The target is intraflagellar transport protein 122 homolog.

Target sequence: MRAVLAWREVVREECVYDITFKPDGSQVVIAAGKRVLVYDTADGSVIQPLSGHSAIVYCVDYAKDGKQFASGSADKSVIIWTSKLQGILRYTHNDSIQSLAYNPVTQQLASCTCSDFGE

Starting minibinder: SEKLMKIAMFLANNALKQMKKLSKKQIAKILTSKPFREAEREFLNAAKKFKKDEKDKKKKKSKKGKKLLIRAIIALIYLLAALFKQIRRVKNQ

All structures and binding changes here are computational predictions, not laboratory measurements.

What does L11F/Q18F do to the starting design, which serves as the reference until a step improves on it?

It is predicted to be severely damaging. In binder helix 1, Leu11 rests against the target's hydrophobic Val16, Ile19 and Ile30, while Gln18 hydrogen-bonds to the backbone of target Val16. The variant cannot be placed reliably. A rigid ring may crowd position 11, and a phenylalanine side chain at 18 cannot make the hydrogen bond.

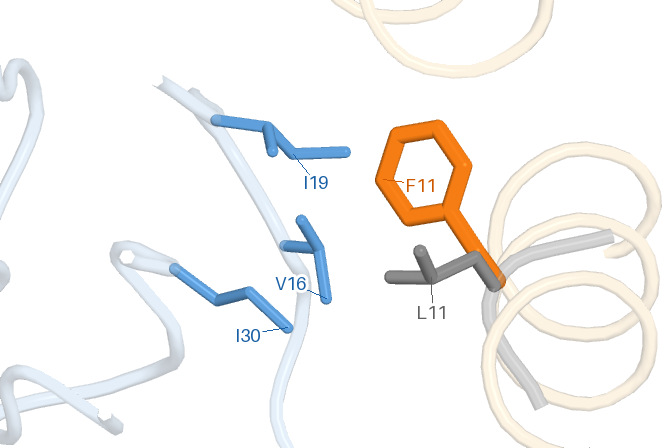
L11F overlaid on the earlier pose, with the old side chain gray, the new one orange, and target Val16, Ile19 and Ile30 blue. Here and below, any dashes link polar atoms that lie close in one sampled model; only those that persist from model to model count as bonds in the text.

How does the starting design respond to F10N/Q18W?

This step is predicted to be very damaging, leaving no dependable binding mode. Binder Phe10 has no consistent partner in the reference, whereas tryptophan replaces the Gln18 amide that bonds to target Val16. Both aromatic replacements of Gln18 accompany a large decline, which casts suspicion on them, although neither is tested alone.

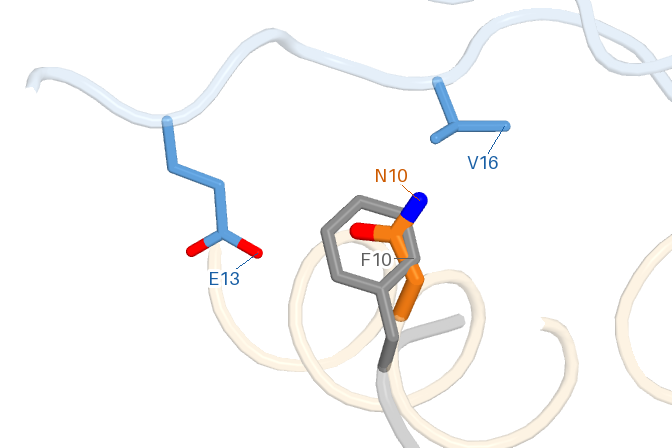
F10N overlaid on the earlier pose, near target Glu13 and Val16.

What follows from I7W/K85Y/N92Q?

The combination is predicted to be highly damaging. Binder Ile7 lies against target Tyr39, while Lys85 and Asn92 in helix 4 only graze target Asp18 and Gln98, respectively. The variant's placement is uncertain, but the much larger tryptophan at an established packing site is a plausible cause.

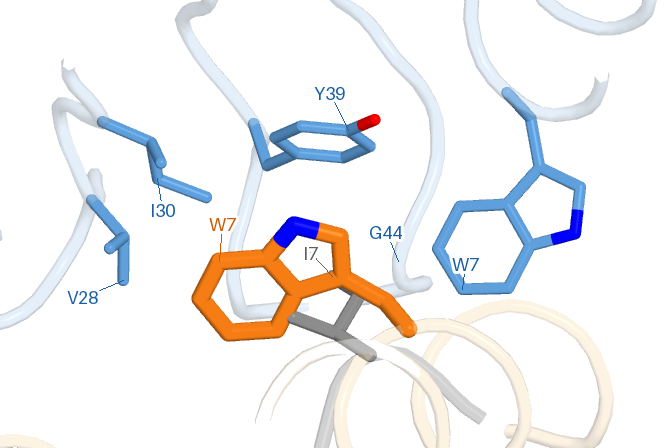
I7W among target Trp7, Val28, Ile30, Tyr39 and Gly44.

How does L11A/Y78K/R89K compare with the reference?

It is predicted to be advantageous and becomes the new reference. Binder Ala11 keeps leucine's contact with target Val16 but no longer reaches Ile19 or Ile30. Binder Lys78 meets target Phe21 as tyrosine did, and position 89 has no lasting contact either way.

The binder also shifts. Its Leu4 moves from target Thr41 to Tyr39 and Gly44, its Ile7 gains target Ile30, and its Lys3 leaves target Asp43 and Gly44. The small alanine may let helix 1 settle differently, though no mutation can be credited separately.

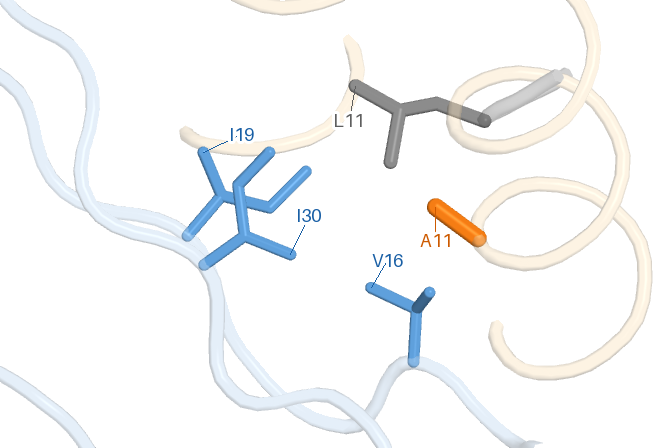
L11A beside target Val16, Ile19 and Ile30.

What happens when this reference receives I74V/I77R/K78T?

These mutations are predicted to be severely damaging, and no trustworthy pose emerges. All lie on the face of helix 4 that covers target Phe21, with binder Ile74 also touching target Thr41 and binder Ile77 touching target Ile19. Arginine brings a charge to this hydrophobic patch, while valine and threonine shorten its neighbours. Either effect could undo the packing.

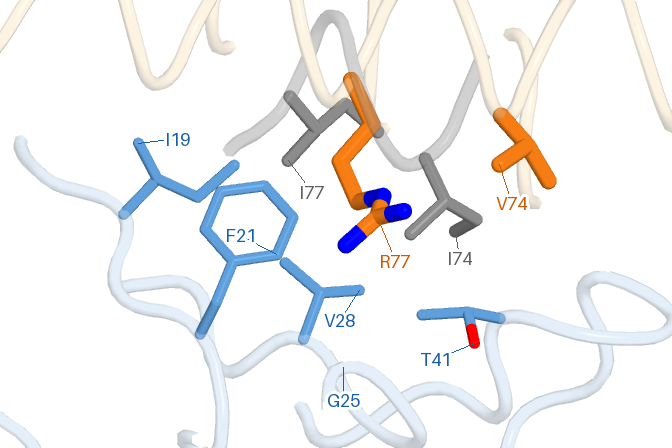
I77R and I74V with target Ile19, Phe21, Gly25, Val28 and Thr41.

What is the effect of L4F/R88L?

The pair is predicted to be strongly damaging. In the reference, binder Arg88 forms a salt bridge with target Asp18 and a hydrogen bond to the backbone of target Tyr58, and a leucine side chain can supply neither. Phenylalanine may also fit poorly where binder Leu4 meets target Tyr39 and Gly44. The variant has no reliable structure to help separate these explanations.

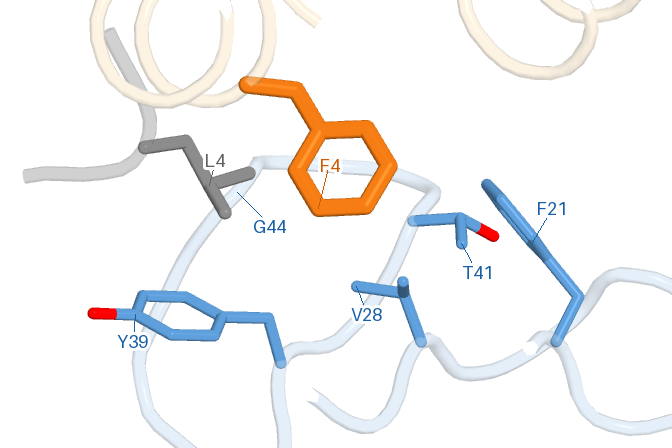
L4F near target Phe21, Val28, Tyr39, Thr41 and Gly44.

How does the design fare with N14L/I74N?

This exchange is predicted to be very damaging, with the binder's position left unresolved. Binder Asn14 only brushes target Cys15, Val16 and Tyr17, but binder Ile74 is seated against target Phe21 and Thr41. A polar amide is costly to bury beside an aromatic ring, making I74N the likelier source of trouble.

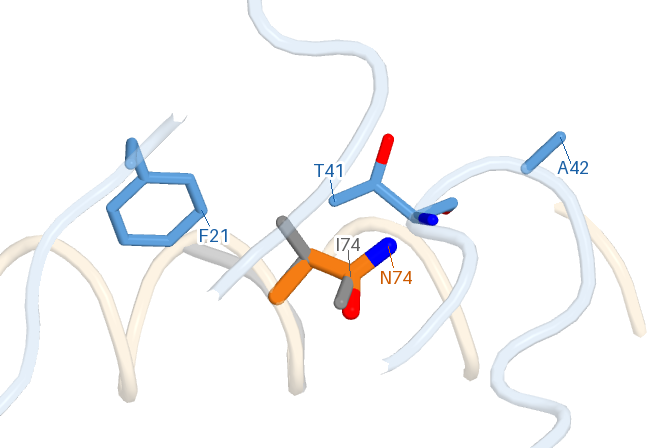
I74N overlaid on the earlier pose, with target Phe21, Thr41 and Ala42.

And what of S1Y/I74T?

It too is predicted to be highly damaging, without a credible pose. Binder Ser1, at the chain's tip, makes only glancing contact with target Gly44. Threonine is branched like binder Ile74, but offers target Phe21 and Thr41 a shorter, more polar side chain. The result is consistent with position 74 needing isoleucine's hydrophobic bulk.

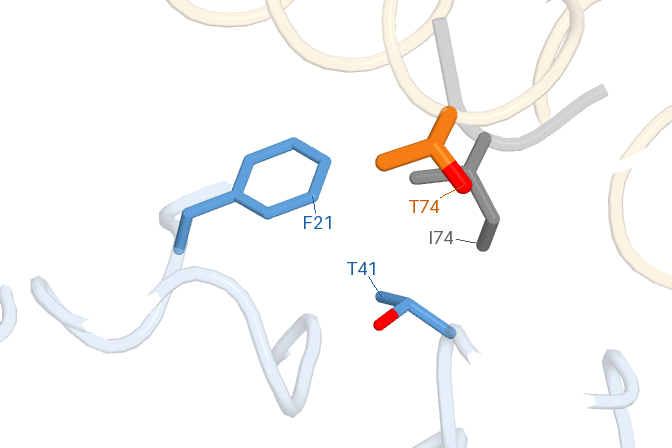
I74T beside target Phe21 and Thr41.

Where does S1N/I7V/F84L leave the design?

The step is predicted to be damaging. Binder Asn1 hydrogen-bonds to the backbone of target Asp43, where serine only skimmed Gly44. Binder Val7 keeps target Ile30 and Tyr39 and adds target Trp7, and binder Arg88 gains a bond to the backbone of target Tyr17. Against this, binder Phe84 spans target Tyr17, Asp18 and Ile19, whereas Leu84 retains only Ile19. The smaller side chains may together fill the interface less well, but the contacts identify no clear cause.

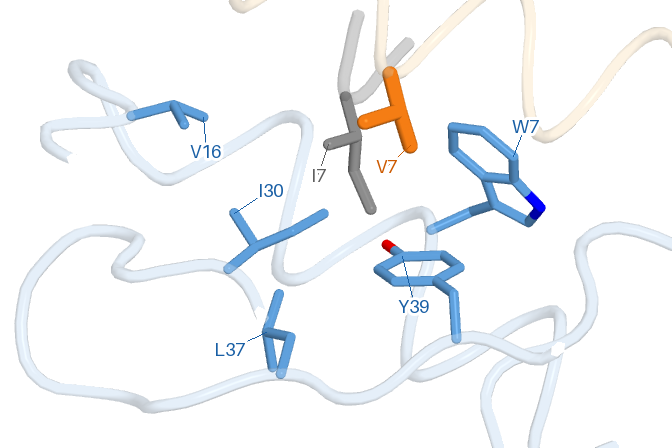
I7V among target Trp7, Val16, Ile30, Leu37 and Tyr39.

What does I70L/K78Y bring?

It is predicted to be strongly advantageous, and both mutations enter the reference. In helix 4, Leu70 keeps isoleucine's contact with target Asp43 and extends to Gly44, while neighbouring binder Arg71 gains a hydrogen bond to the backbone of target Thr41. Position 78 returns to tyrosine, still against target Phe21. Leucine's different branching may suit this target loop, and the ring may add aromatic packing, but their shares are unknown.

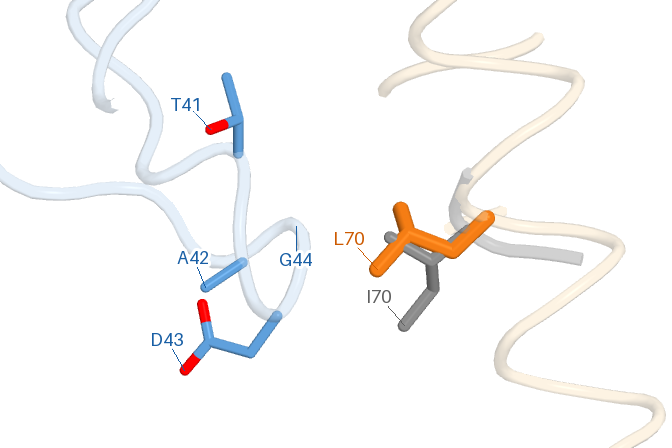
I70L next to target Thr41, Ala42, Asp43 and Gly44.

How does R71I/Y78L affect the updated reference?

The prediction is that it is severely damaging, and the binder no longer docks convincingly. An isoleucine side chain cannot reproduce the bond from binder Arg71 to target Thr41, and leucine removes the binder's Tyr78 ring from target Phe21. Since an earlier reference manages with Lys78, losing the ring is probably not the whole explanation.

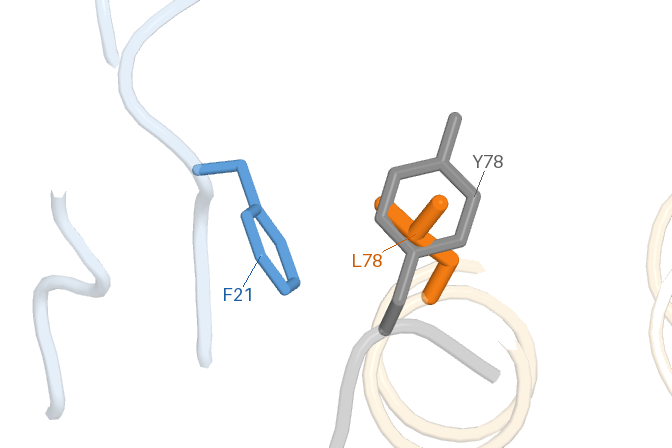
Y78L beside target Phe21.

What results from I74Y/I77A?

This step is predicted to be very damaging. The binder's isoleucines both meet target Phe21, with Ile74 also on target Thr41 and Ile77 on target Ile19. The new contacts cannot be assigned with confidence, but tyrosine may overfill one site while alanine leaves a gap at the other.

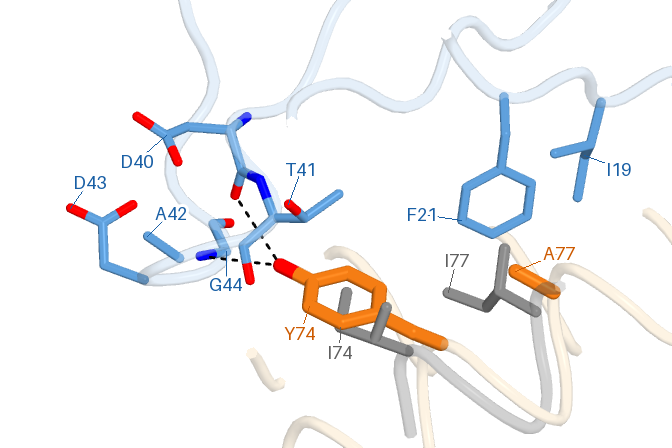
I74Y and I77A with target Ile19, Phe21 and Asp40 through Gly44.

Which way does F10Y/R71W move the design?

The pair is predicted to be damaging. Binder Phe10 now lies against target Glu13 and Val16, and tyrosine keeps Val16 while trading Glu13 for target Val11. Binder Trp71 loses arginine's hydrogen bond to target Thr41 and finds no stable partner. As with R71I, removing that bond may contribute to the decline.

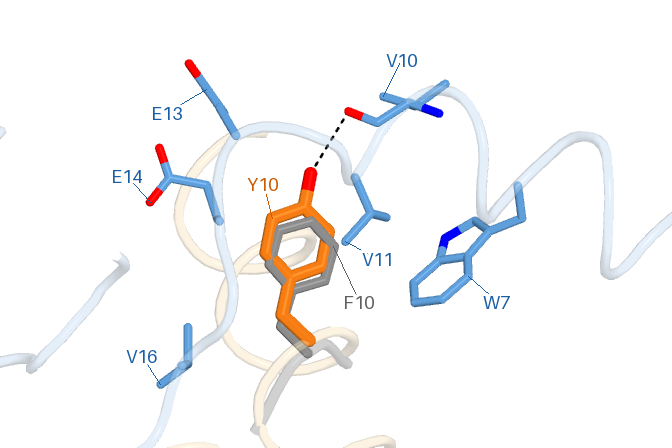
F10Y near target Trp7, Val10, Val11, Glu13, Glu14 and Val16.

What comes of N14W/K85Y?

These mutations are predicted to be damaging. Binder Trp14 touches target Tyr17, as Asn14 does, and position 85 stays disengaged. The losses appear elsewhere: binder Phe10 leaves target Glu13, and binder Arg71 loses its bond to target Thr41. Added bulk may therefore disturb distant parts of the interface.

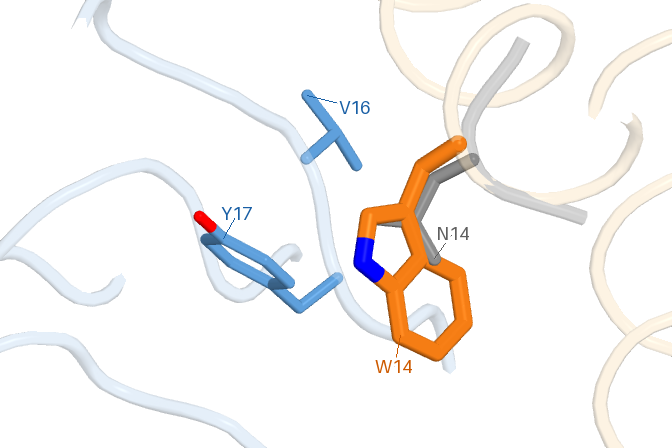
N14W beside target Val16 and Tyr17.

How does K6Y/Y78W turn out?

It is predicted to be tolerated, with essentially no change, so the reference stands. Binder Tyr6 reaches target Trp7, where lysine has no regular contact, and Trp78 takes over tyrosine's place on target Phe21. Binder Met9 also gains target Trp7, while binder Phe10 swaps target Glu13 for Val11. A broader footprint is not necessarily a better one.

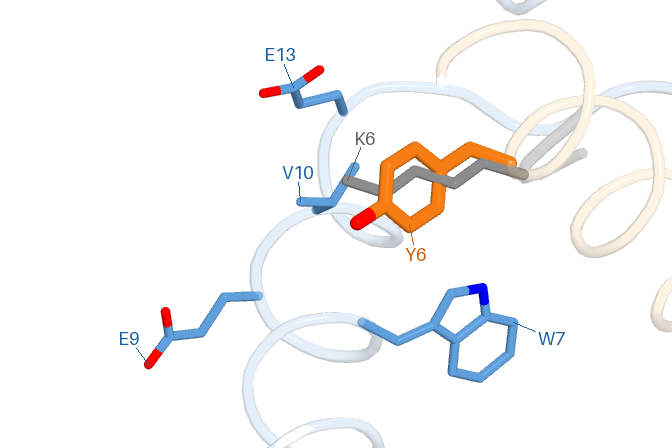
K6Y with target Trp7, Glu9, Val10 and Glu13.

What happens with F10L/F84L?

The step is predicted to be advantageous and gives the new reference. Binder Leu10 keeps target Val16 but releases Glu13. Binder Leu84 only skims target Tyr17, Asp18 and Ile19, where phenylalanine packed, while binder Arg88 gains a hydrogen bond to the backbone of target Tyr17.

That bond also accompanies F84L in the damaging S1N/I7V/F84L step, so leucine may make room for Arg88 without guaranteeing a benefit. The accompanying mutations or the changed background presumably matter.

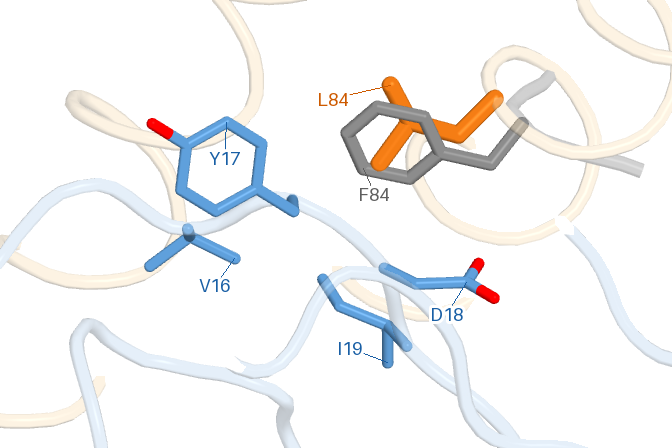
F84L beside target Val16, Tyr17, Asp18 and Ile19.

What does K17R/K63P do to this reference?

It is predicted to be tolerated, leaving the design about level, and is not carried forward. Neither binder position 17 in helix 1 nor 63 in helix 4 engages the target steadily, before or after. Arginine preserves the charge, and proline, often a helix breaker, appears to be accommodated here.

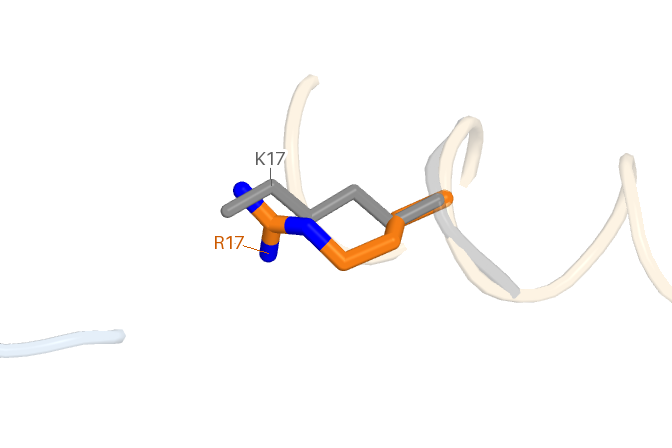
K17R, with no target residue near enough to draw.

How does K3E/R71S/R88P compare?

The combination is predicted to be damaging, so the reference is retained. Binder Glu3 keeps lysine's packing against target Tyr39 and adds a hydrogen bond to it, but Ser71 loses the bond to target Thr41. Binder Pro88 gives up arginine's salt bridge to target Asp18, its packing against Asp18 and Cys59, and its bonds to the target backbone at Tyr17 and Tyr58. Those losses probably outweigh the gain.

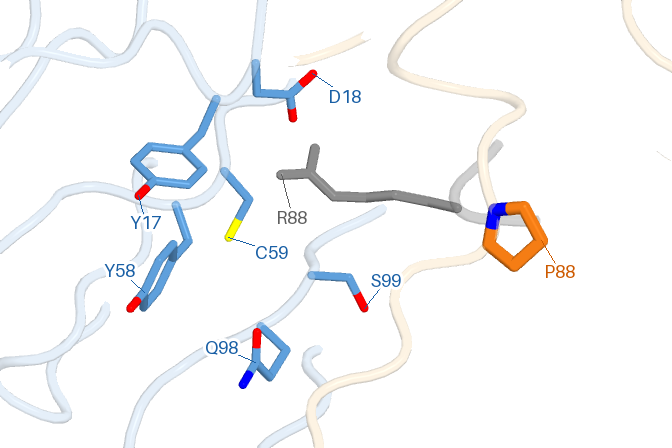
R88P with target Tyr17, Asp18, Tyr58, Cys59, Gln98 and Ser99.

The best design overall carries F10L/L11A/I70L/F84L/R89K. It is predicted to be far better than the start, and its interface is modelled with confidence.

Final sequence: SEKLMKIAMLAANNALKQMKKLSKKQIAKILTSKPFREAEREFLNAAKKFKKDEKDKKKKKSKKGKKLLLRAIIALIYLLAALLKQIRKVKNQ

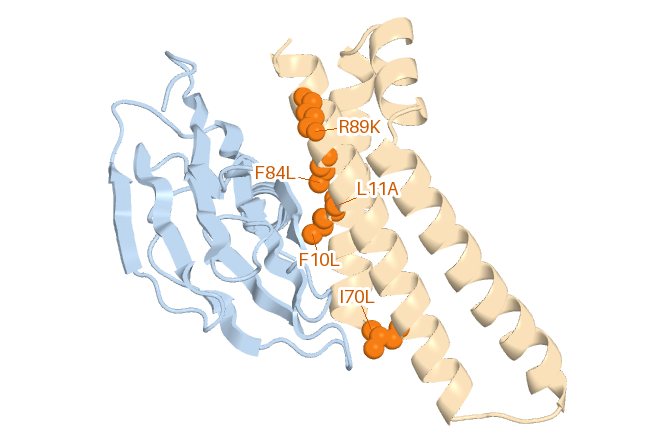
The final complex, with the target pale blue, the binder pale orange and side chains that differ from the start as orange spheres.

The predictions favor a binder that covers the target's hydrophobic strands with moderately sized nonpolar side chains. On helix 4, Ile74, Ile77 and Ala81 cover target Ile19 and Phe21, joined by Tyr78, where tryptophan also seems acceptable. Binder Leu70 meets the target loop at Asp43 and Gly44. On helix 1, Leu4 and Ile7 lie against target Tyr39, and Leu10 and the small Ala11 against target Val16.

Around this core, the predictions favor polar anchors: binder Arg71 to the backbone of target Thr41, and binder Arg88 to target Asp18 and the backbone of Tyr17 and Tyr58. The final model also links binder Asn14 to the backbone of target Val16, and binder Lys85 to target Asp61. The predictions disfavor large rings at binder positions 4, 7, 11, 14, 18 and 74, polar or smaller residues at 74 and 77, and removal of either arginine anchor. Because every step combines mutations, these preferences remain inferences.